# Minibinder replacements against a CysE/LacA/LpxA/NodL family acetyltransferase

The target is a Pseudomonadota acetyltransferase of the CysE/LacA/LpxA/NodL family, possibly one domain of the full protein.

Target sequence: MKSEQISLKPSRPSFSIATKLRLALWLLIQKTLFKYSPSKQLRVFLLNLFGAAVEKNCYISSNAVVYMPWNLRMGERSSIDFDTLVYNLDIVNIGSYVSISYGVNLNTGSHDYTDPYFGLVTRQIQIGSGAFVGADVYIGPGVRIGRMAVIGARSVVVKDLPEDAICVGHPCVPIKRRELVRGADA

Starting binder sequence: MEEEFARLDDRLWALRDRSTPSTEPYAGRGREAFFDAEVAGASDDEMLAAMERELDRFEAAIDS

Co-folded model of the target and the binder:
């Protein structure tokens, strides 16, 4: 077969110098002005100043980490709680009225184990409006969470989840439909 | 149920406006309690009561 065609080419280059400098400045801001900010409005302002699209009435905890603000989109009245890591090397698109609890890991990056260089692969995460992401949940690269889905605490989400479902486990799977989905889209 | 949740959720957001760095650990507990109860199969009344108890704790932490 074709095992002899393993490429010896080096891994793709890392981010551009300009991006690395932007990231370095943001990381400094995040551990200073952002972490010690007195108001949620200042935190949203800082994220948007660095290229995020965070809509009105959002809450992001001062000790949550957003790795690359320019890759964050967040609809109105959504929240990201403390100790949550938004590891957004690619777009993380959070809808409106989404609650992301504490200690959550939103990870857009992985390595392609079938690539002989084990290269970095990034894929977007999408979280539908009205969803709830429970404490200490992991959401992996490329996952789409349907609107109004409820993800139970400590779940590991590695595949798309349907709308209006209660989902739990490792791996996370839907276990039943929600009974309280009324008028939530209006 | 939807009206009761909306009232508690509005209270949550008002408390978040009053929160300081020391009270942030409480800021998500109300919604967490509500949805954790839903996952466990609790009744509507139990879900709302769980949320309200956590909002009371959040408010008490802010006021202390």
């Amino acid at each position: 077969m074709k095992s002899e065609q393993i490429s010896l080419k080096p891994s793709r280059p890392s981010f551009s110098i300009a991006t690395k400098l932007r990231l370095a400045l943001w990381l400094l801001i995040q551990k200073t002005l952002f972490k010690y900010s007195p108001s949620k409005q200042l935190r949203v302002f800082l994220l948007n100043l660095f290229g995020a699209a965070v809509e009105k009435n959002c809450y992001i905890s001062s000790n949550a980490v957003v790795y690359m603000p320019w890759n964050l989109r967040m609809g109105e009245r959504s929240s990201i709680d403390f100790d949550t890591l938004v590891y957004n090397l690619d777009i993380v698109n959070i809808g409106s009225y989404v609650s992301i609890s504490y200690g959550v890991n939103l990870n857009t990056g992985s390595h392609d184990y079938t690539d002989p260089y084990f290269g970095l692969v990034t894929r977007q995460i999408q979280i539908g409006s009205g969803a709830f992401v429970g404490a200490d949940v992991y959401i992996g690269p490329g996952v789409r969470i349907g609107r109004m889905a409820v993800i139970g605490a400590r779940s590991v989400v590695v595949k798309d989840l349907p709308e209006d479902a209660i989902c739990v486990g490792h791996p996370c799977v839907p276990i039943k439909r929600r009974e309280l989905v009324r008028g939530a889209d209006a | 149920m939807e009206e009761e949740f909306a009232r508690l959720d509005d209270r949550l957001w008002a408390l978040r406006d009053r929160s300081t760095p020391s009270t942030e650990p409480y800021a998500g507990r109300g919604r967490e309690a509500f949805f954790d109860a839903e996952v466990a199969g609790a009744s509507d009344d139990e879900m709302l009561a769980a949320m309200e108890r956590e909002l009371d704790r959040f408010e008490a932490a802010i006021d202390s």

All structures and all effects of sequence changes described here are computed predictions, not measurements.

## R16W + D44A

R16W + D44A is predicted to be strongly deleterious, and the starting sequence remains the working design. Arg16, in the binder's first helix, lies against target Tyr59, whereas Trp16 finds no lasting partner. The binder shifts, and its Trp13 loses target Tyr59, Ser78 and Ser79. Position 44, in the third helix, makes no stable contact as Asp or Ala, so the bulky ring at 16 is the likelier cause, though it is not tested alone.

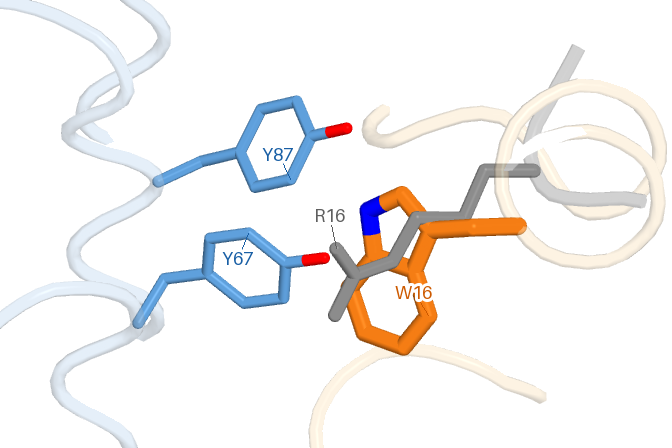
R16W near target Tyr67 and Tyr87, with the old binder overlaid on the new pose; close-ups show old side chains in gray, new ones in orange and target residues in blue. Only one of the repeated predictions is pictured each time, with dashes for its possible hydrogen bonds; some don't hold up in repeat predictions, and the text doesn't count them.

## D17E + E38V

The predicted effect of D17E + E38V is neutral, and neither replacement is kept. In the binder's first helix, the longer Glu17 preserves the salt bridge to target Lys40 and adds a hydrogen bond to target Gln41. In the second, Val38 still touches target Ile166 but cannot pair with target Arg178 as Glu38 does. Binder Val39 also loses its contact with that isoleucine. Gains and losses may cancel, or each may matter little.

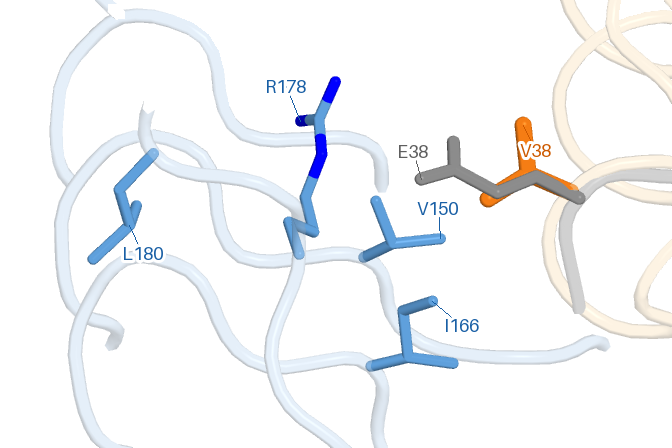
E38V with target Val150, Ile166, Arg178 and Leu180.

## E2A

E2A outperforms the working design in silico and takes its place. Glu2, near the binder's N-terminus, only grazes target Arg182, Gly183 and Ala184, and Ala2 makes no persistent contact. The contacts do not explain the gain, although alanine generally suits helices.

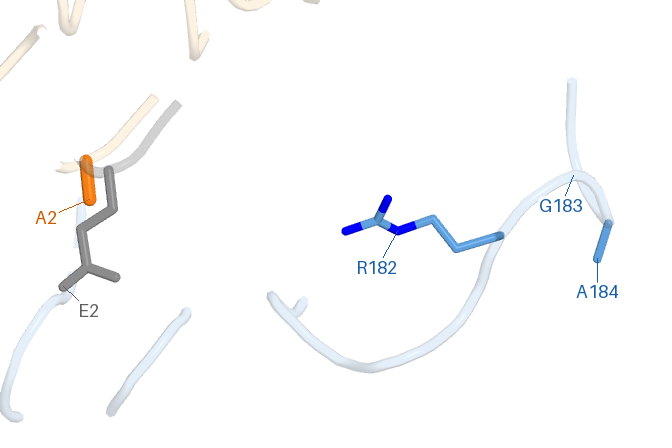
E2A beside target Arg182, Gly183 and Ala184.

## R29K + R31H

R29K + R31H is predicted to be beneficial, and both replacements join Ala2 in the working design. Both lie in the binder's second helix. Arg31 packs against and hydrogen-bonds to target Ser99, but brings a positive charge close to target Arg77. The mostly uncharged His31 keeps the serine contacts without that repulsion, a plausible source of the gain.

Binder Arg29 has no stable contact in the E2A design, and Lys29 just brushes target Tyr102. Binder Glu32 now rests against target Ser101, though close to the like-charged target Asp81. Neither replacement can be credited separately.

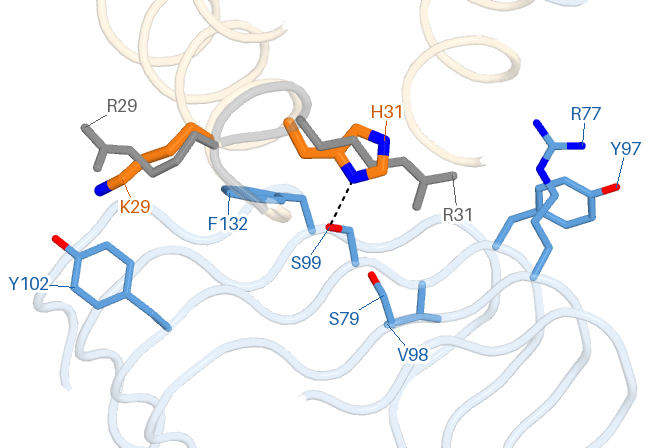
R29K and R31H among target residues including Arg77, Ser99, Tyr102 and Phe132.

## R16M + H31S

R16M + H31S is predicted to be severely damaging and is discarded. No reliable binding mode emerges, so only the old contacts offer clues. Binder Arg16 lies on target Tyr59 and hydrogen-bonds to target Ser79, a bond that methionine cannot reproduce. Serine at binder position 31 may be too short to reach target Ser99 as histidine does. Either loss could be responsible, but this is another poor mutant lacking Arg16.

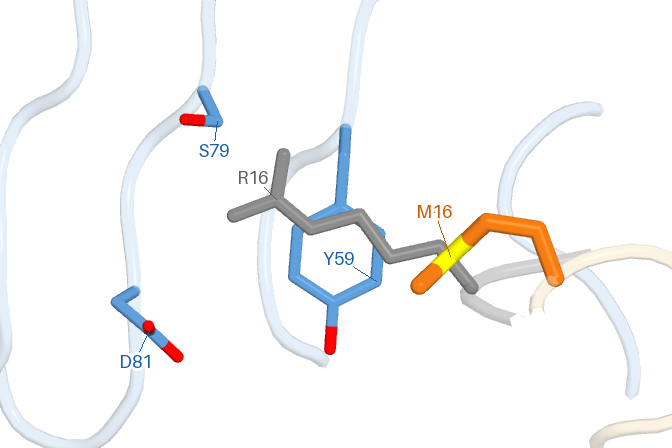
R16M overlaid on the working design's pose, with target Tyr59, Ser79 and Asp81.

## E32Q

E32Q is predicted to be neutral, leaving the working design unchanged. Glu32, in the binder's second helix, hydrogen-bonds to target Ser101 and packs against it and target Tyr102, at the cost of sitting near target Asp81. Gln32 removes the charge conflict but keeps only the tyrosine contact. The relief may be offset by the lost hydrogen bond.

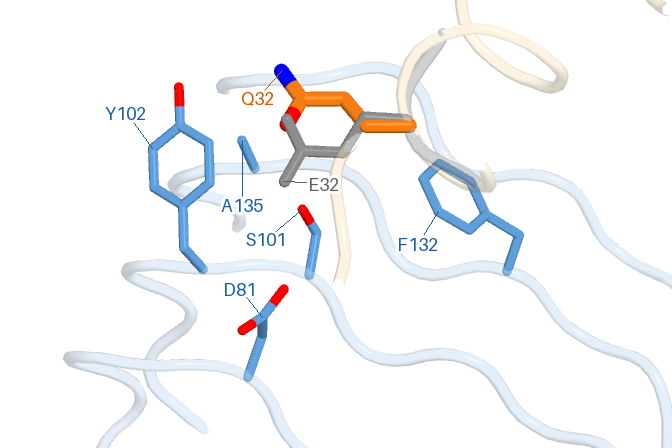
E32Q with target Asp81, Ser101, Tyr102, Phe132 and Ala135.

## D10W + E24Q

For D10W + E24Q, the predicted effect is strongly negative, and the mutant is dropped. It yields no dependable complex. Asp10, in the binder's first helix, forms a salt bridge with target Arg77. Glu24, in the second, pairs with target Arg43 and hydrogen-bonds to target Ser61 and Ser62, including the latter's backbone. Both replacements remove a carboxylate facing an arginine, which probably matters, but their shares cannot be separated.

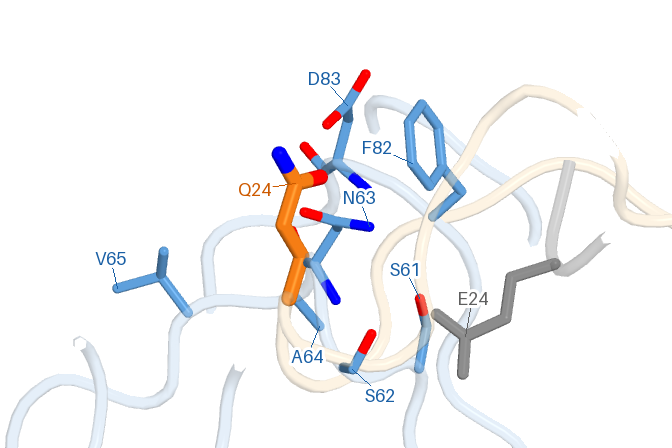
E24Q overlaid on the working design's pose, near target Ser61, Ser62, Asn63 and Phe82.

## A6E

A6E performs about as well as the working design in silico and is not retained. Position 6, in the binder's first helix, has no lasting target contact as Ala or Glu, so the added charge apparently has nothing to attract or repel across the interface.

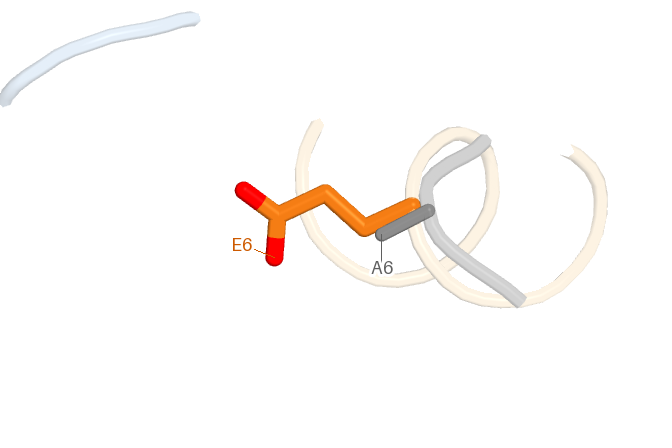
A6E, with no target residue near enough to be drawn.

## P21T + P25A

P21T + P25A is predicted to be tolerated, without a gain, and the working design stands. Both prolines lie early in the binder's second helix. Pro21 makes no stable contact, while Thr21 skims target Ser37 and Ser62. Pro25 rests on target Phe82, which the smaller Ala25 hardly reaches. Neither rigid ring seems essential to the modelled interface.

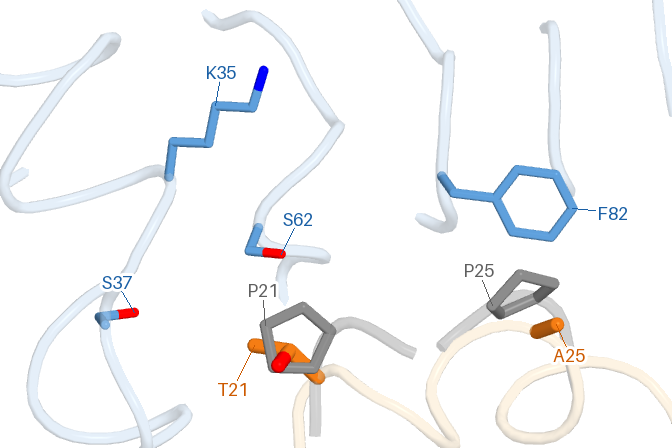
P21T and P25A with target Lys35, Ser37, Ser62 and Phe82.

## S19T + E24N

S19T + E24N underperforms badly in silico and is set aside. The binder has no credible placement on the target. Its Ser19, in the loop between the first two helices, only brushes target Pro38, and threonine adds a methyl group there. Asn24 is shorter than binder Glu24 and uncharged, so it is poorly suited to joining target Arg43, Ser61 and Ser62. Both mutants with an amide at 24 fare poorly, suggesting that the carboxylate matters, although each carries another replacement.

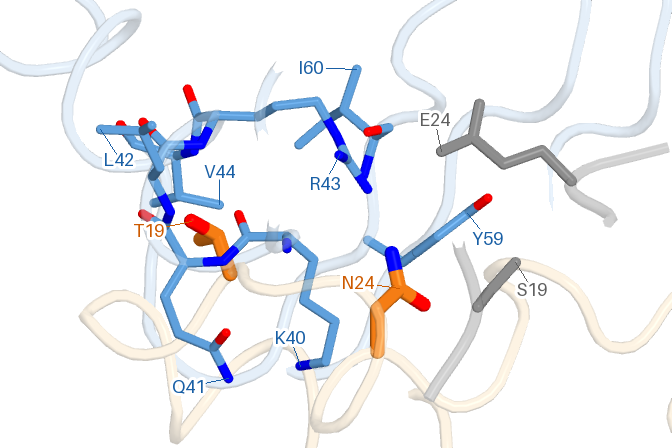
S19T and E24N overlaid on the working design's pose, with target residues including Lys40, Gln41, Arg43 and Tyr59.

## E38V + V39K

E38V + V39K is predicted to be highly deleterious and is not carried forward. Both positions lie late in the binder's second helix and normally pack against Ile166 on a target strand. Val38 gives up the salt bridge to target Arg178 and only grazes target Ile166 and Lys176, while Lys39 moves to target Val168. New contacts elsewhere, including a salt bridge from binder Arg16 to target Asp81, do not compensate. Since E38V was tolerated alongside D17E, suspicion falls on the long, charged lysine facing a hydrophobic patch.

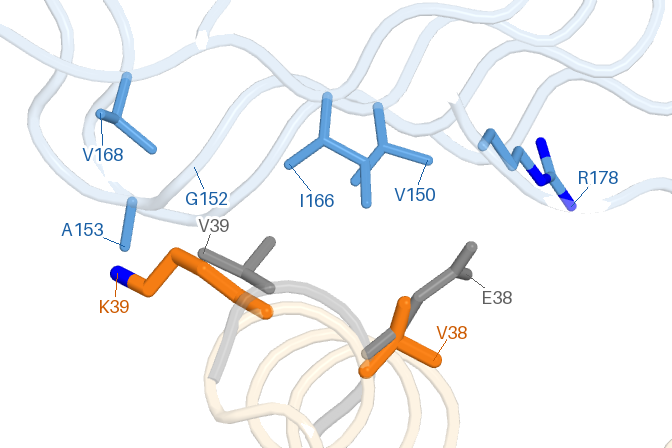
E38V and V39K with target residues including Val150, Ile166, Val168 and Arg178.

## F5L + E32M

The predicted effect of F5L + E32M is sharply negative, so the working design stays. Phe5, in the binder's first helix, has only a glancing contact with target Arg182, and Leu5 has no steady one. Binder Met32 settles on target Ala135, abandoning the contacts of Glu32 with target Ser101 and Tyr102. The backbone of binder Gly28 also loses its hydrogen bond to target Asp81, while binder Arg16 pairs with that aspartate. A nonpolar side chain at 32 may fit these polar surroundings poorly.

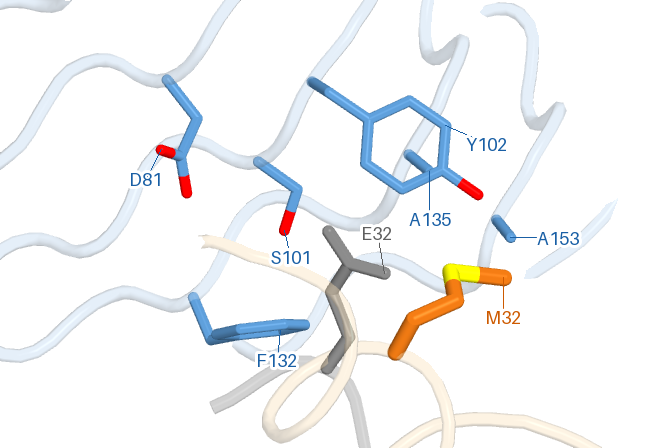
E32M with target residues including Asp81, Ser101, Tyr102 and Ala135.

## F5L + D9N

F5L + D9N is predicted to be neutral and is not adopted. Binder Leu5 now lies against target Ala184, in place of the faint contact between Phe5 and target Arg182. Further along the same binder helix, Asn9 trades the salt bridge of Asp9 with target Arg77 for a backbone hydrogen bond to that residue. The charge at 9 appears dispensable, perhaps because binder Asp10 remains. Tolerance of Leu5 here also points to E32M as the main problem in the previous mutant.

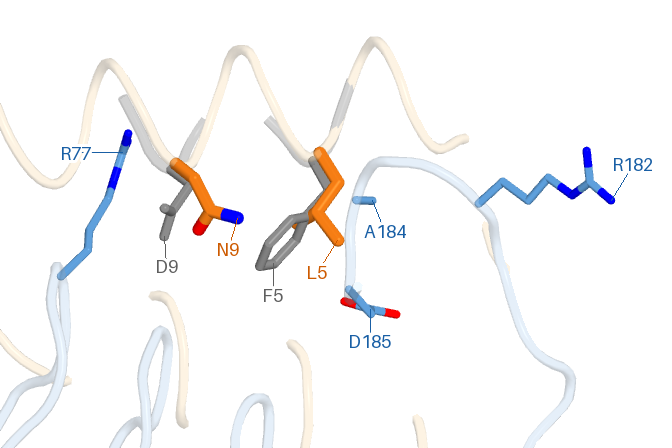
F5L and D9N with target Arg77, Arg182, Ala184 and Asp185.

## W13H + S19Y

W13H + S19Y falls far below the working design in silico and is rejected. No trustworthy pose is found. Trp13, in the binder's first helix, spreads across two target loops, touching Asn57, Cys58, Tyr59, Arg77, Ser78 and Ser79. Histidine would cover less of this surface, while tyrosine adds considerable bulk to the binder loop near target Pro38. The pair does not reveal which change does the harm.

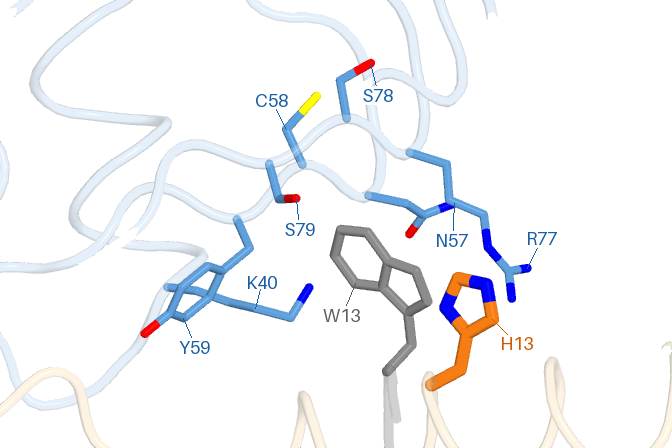
W13H overlaid on the working design's pose, with target residues including Asn57, Tyr59, Arg77 and Ser79.

## E38L

E38L is predicted to be tolerated but brings no advantage, so Glu38 stays. Binder Leu38 maintains the packing against target Ile166 and loses the salt bridge to target Arg178. That bridge therefore seems optional when a hydrophobic side chain takes its place, which further implicates Lys39 in the E38V + V39K result.

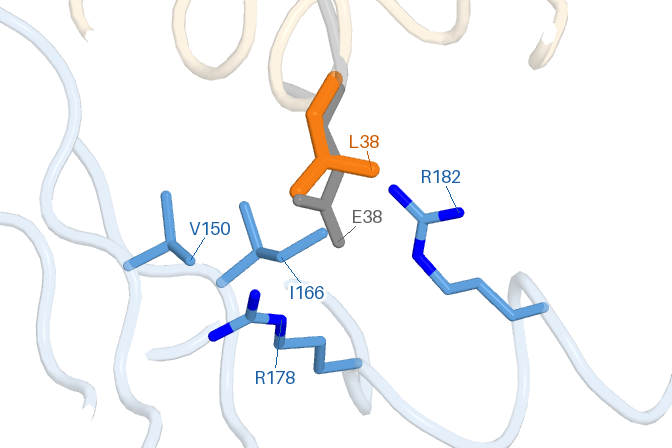
E38L with target Val150, Ile166, Arg178 and Arg182.

## W13E

W13E matches the working design in silico, and the tryptophan is retained. Binder Glu13 gives up much of the broad ring contact, but packs against target Asn57 and Arg77, hydrogen-bonding to the first and forming a salt bridge with the second. Binder Phe5, Asp9 and Asp17 also gain contacts with target Arg182, Arg77 and Gln41, respectively. Polar interactions can apparently substitute for aromatic packing here. The poor W13H + S19Y result may thus reflect Tyr19, or a histidine that supplies neither broad packing nor negative charge.

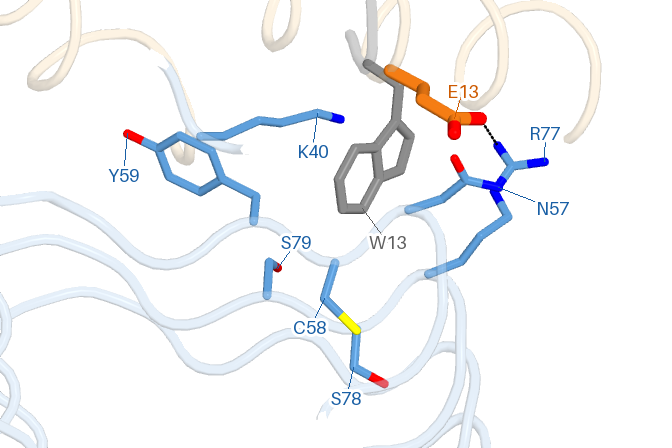
W13E with target residues including Asn57, Cys58, Tyr59 and Arg77.

## V39L

V39L is predicted to be very damaging and is not kept. Val39, in the binder's second helix, sits against target Ile166, and with leucine no convincing complex forms. Because the replacement is made alone and stays hydrophobic, shape is the probable issue. Leucine and lysine both reach further than valine, and both appear in poor mutants.

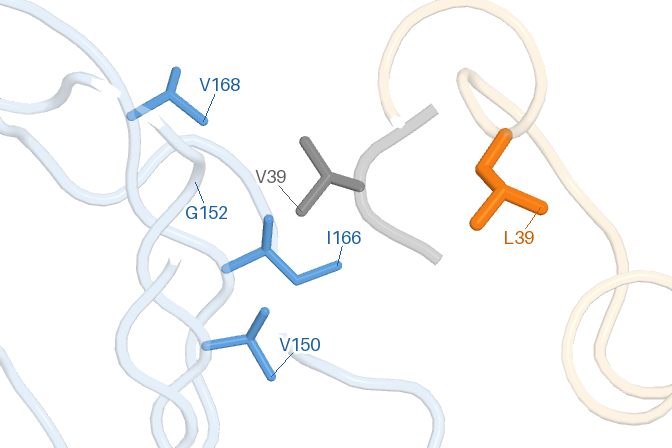
V39L overlaid on the working design's pose, with target Val150, Gly152, Ile166 and Val168.

## P25Q + E32Q

P25Q + E32Q is predicted to be advantageous and becomes the working design. Binder Gln25 packs against target Phe82, as the proline did. Binder Gln32 sheds the charge conflict with target Asp81 and this time keeps the hydrogen bond to target Ser101. It also lies against target Tyr102, Phe132, Gly134 and Ala135, and hydrogen-bonds to the Ala135 backbone. Elsewhere, binder Arg16 pairs with target Asp81, binder Glu24 packs against target Tyr59, and binder Lys29 settles on target Tyr102.

E32Q alone was neutral, so the gain appears to need Gln25, by itself or in combination. Replacing the proline may let the second helix seat Gln32 more closely.

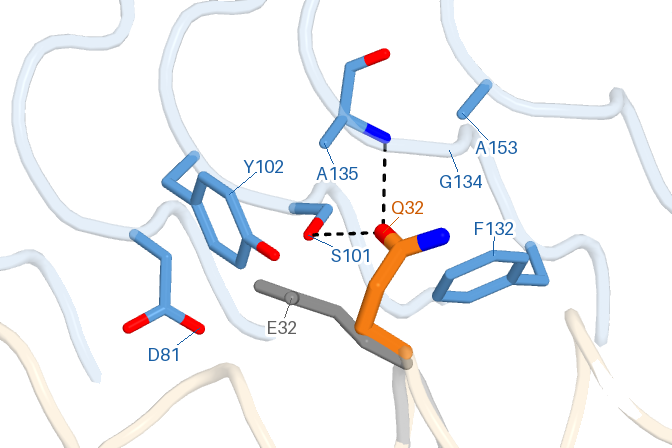
E32Q with target residues including Ser101, Tyr102, Phe132, Gly134 and Ala135.

## The resulting design

The best design overall carries E2A + P25Q + R29K + R31H + E32Q. It far outperforms the starting binder in silico, and its interface is predicted with confidence.

Final binder sequence: MAEEFARLDDRLWALRDRSTPSTEQYAGKGHQAFFDAEVAGASDDEMLAAMERELDRFEAAIDS

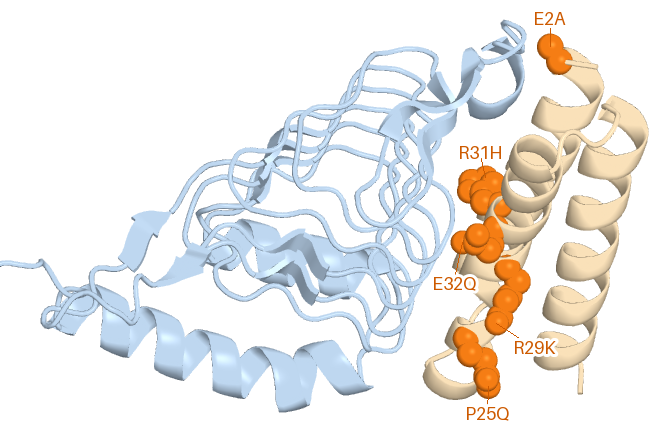
The whole final complex, with the target in pale blue, the binder in pale orange and side chains that differ from the start as orange spheres.

## What the predictions favor

Along the binder's first helix, the predictions favor keeping Arg16 against target Tyr59, Ser79 and Asp81, with acidic residues at 10 and 17 facing target Arg77 and Lys40. Position 13 accepts either a broad tryptophan or a glutamate that pairs with target Arg77. Binder positions 5, 6 and 9 are more forgiving, and Ala2 is preferred for reasons the contacts leave open.

In the second helix, they favor Glu24 at target Arg43, Ser61 and Ser62. Polar, largely uncharged side chains suit positions 31 and 32: histidine at target Ser99, and glutamine at target Ser101 and Ala135, the latter together with binder Gln25 on target Phe82. Binder Lys29, introduced with His31, rests on target Tyr102. Binder Phe35, never varied, covers target Phe132 and Val150. Target Ile166 is best met by a compact valine at 39, while position 38 tolerates glutamate or leucine.

The clearest thing to avoid is a longer side chain at binder position 39. On evidence from paired replacements, the predictions also disfavor losing Arg16, neutralizing Glu24, placing methionine at 32 and enlarging Ser19 in the binder's loop.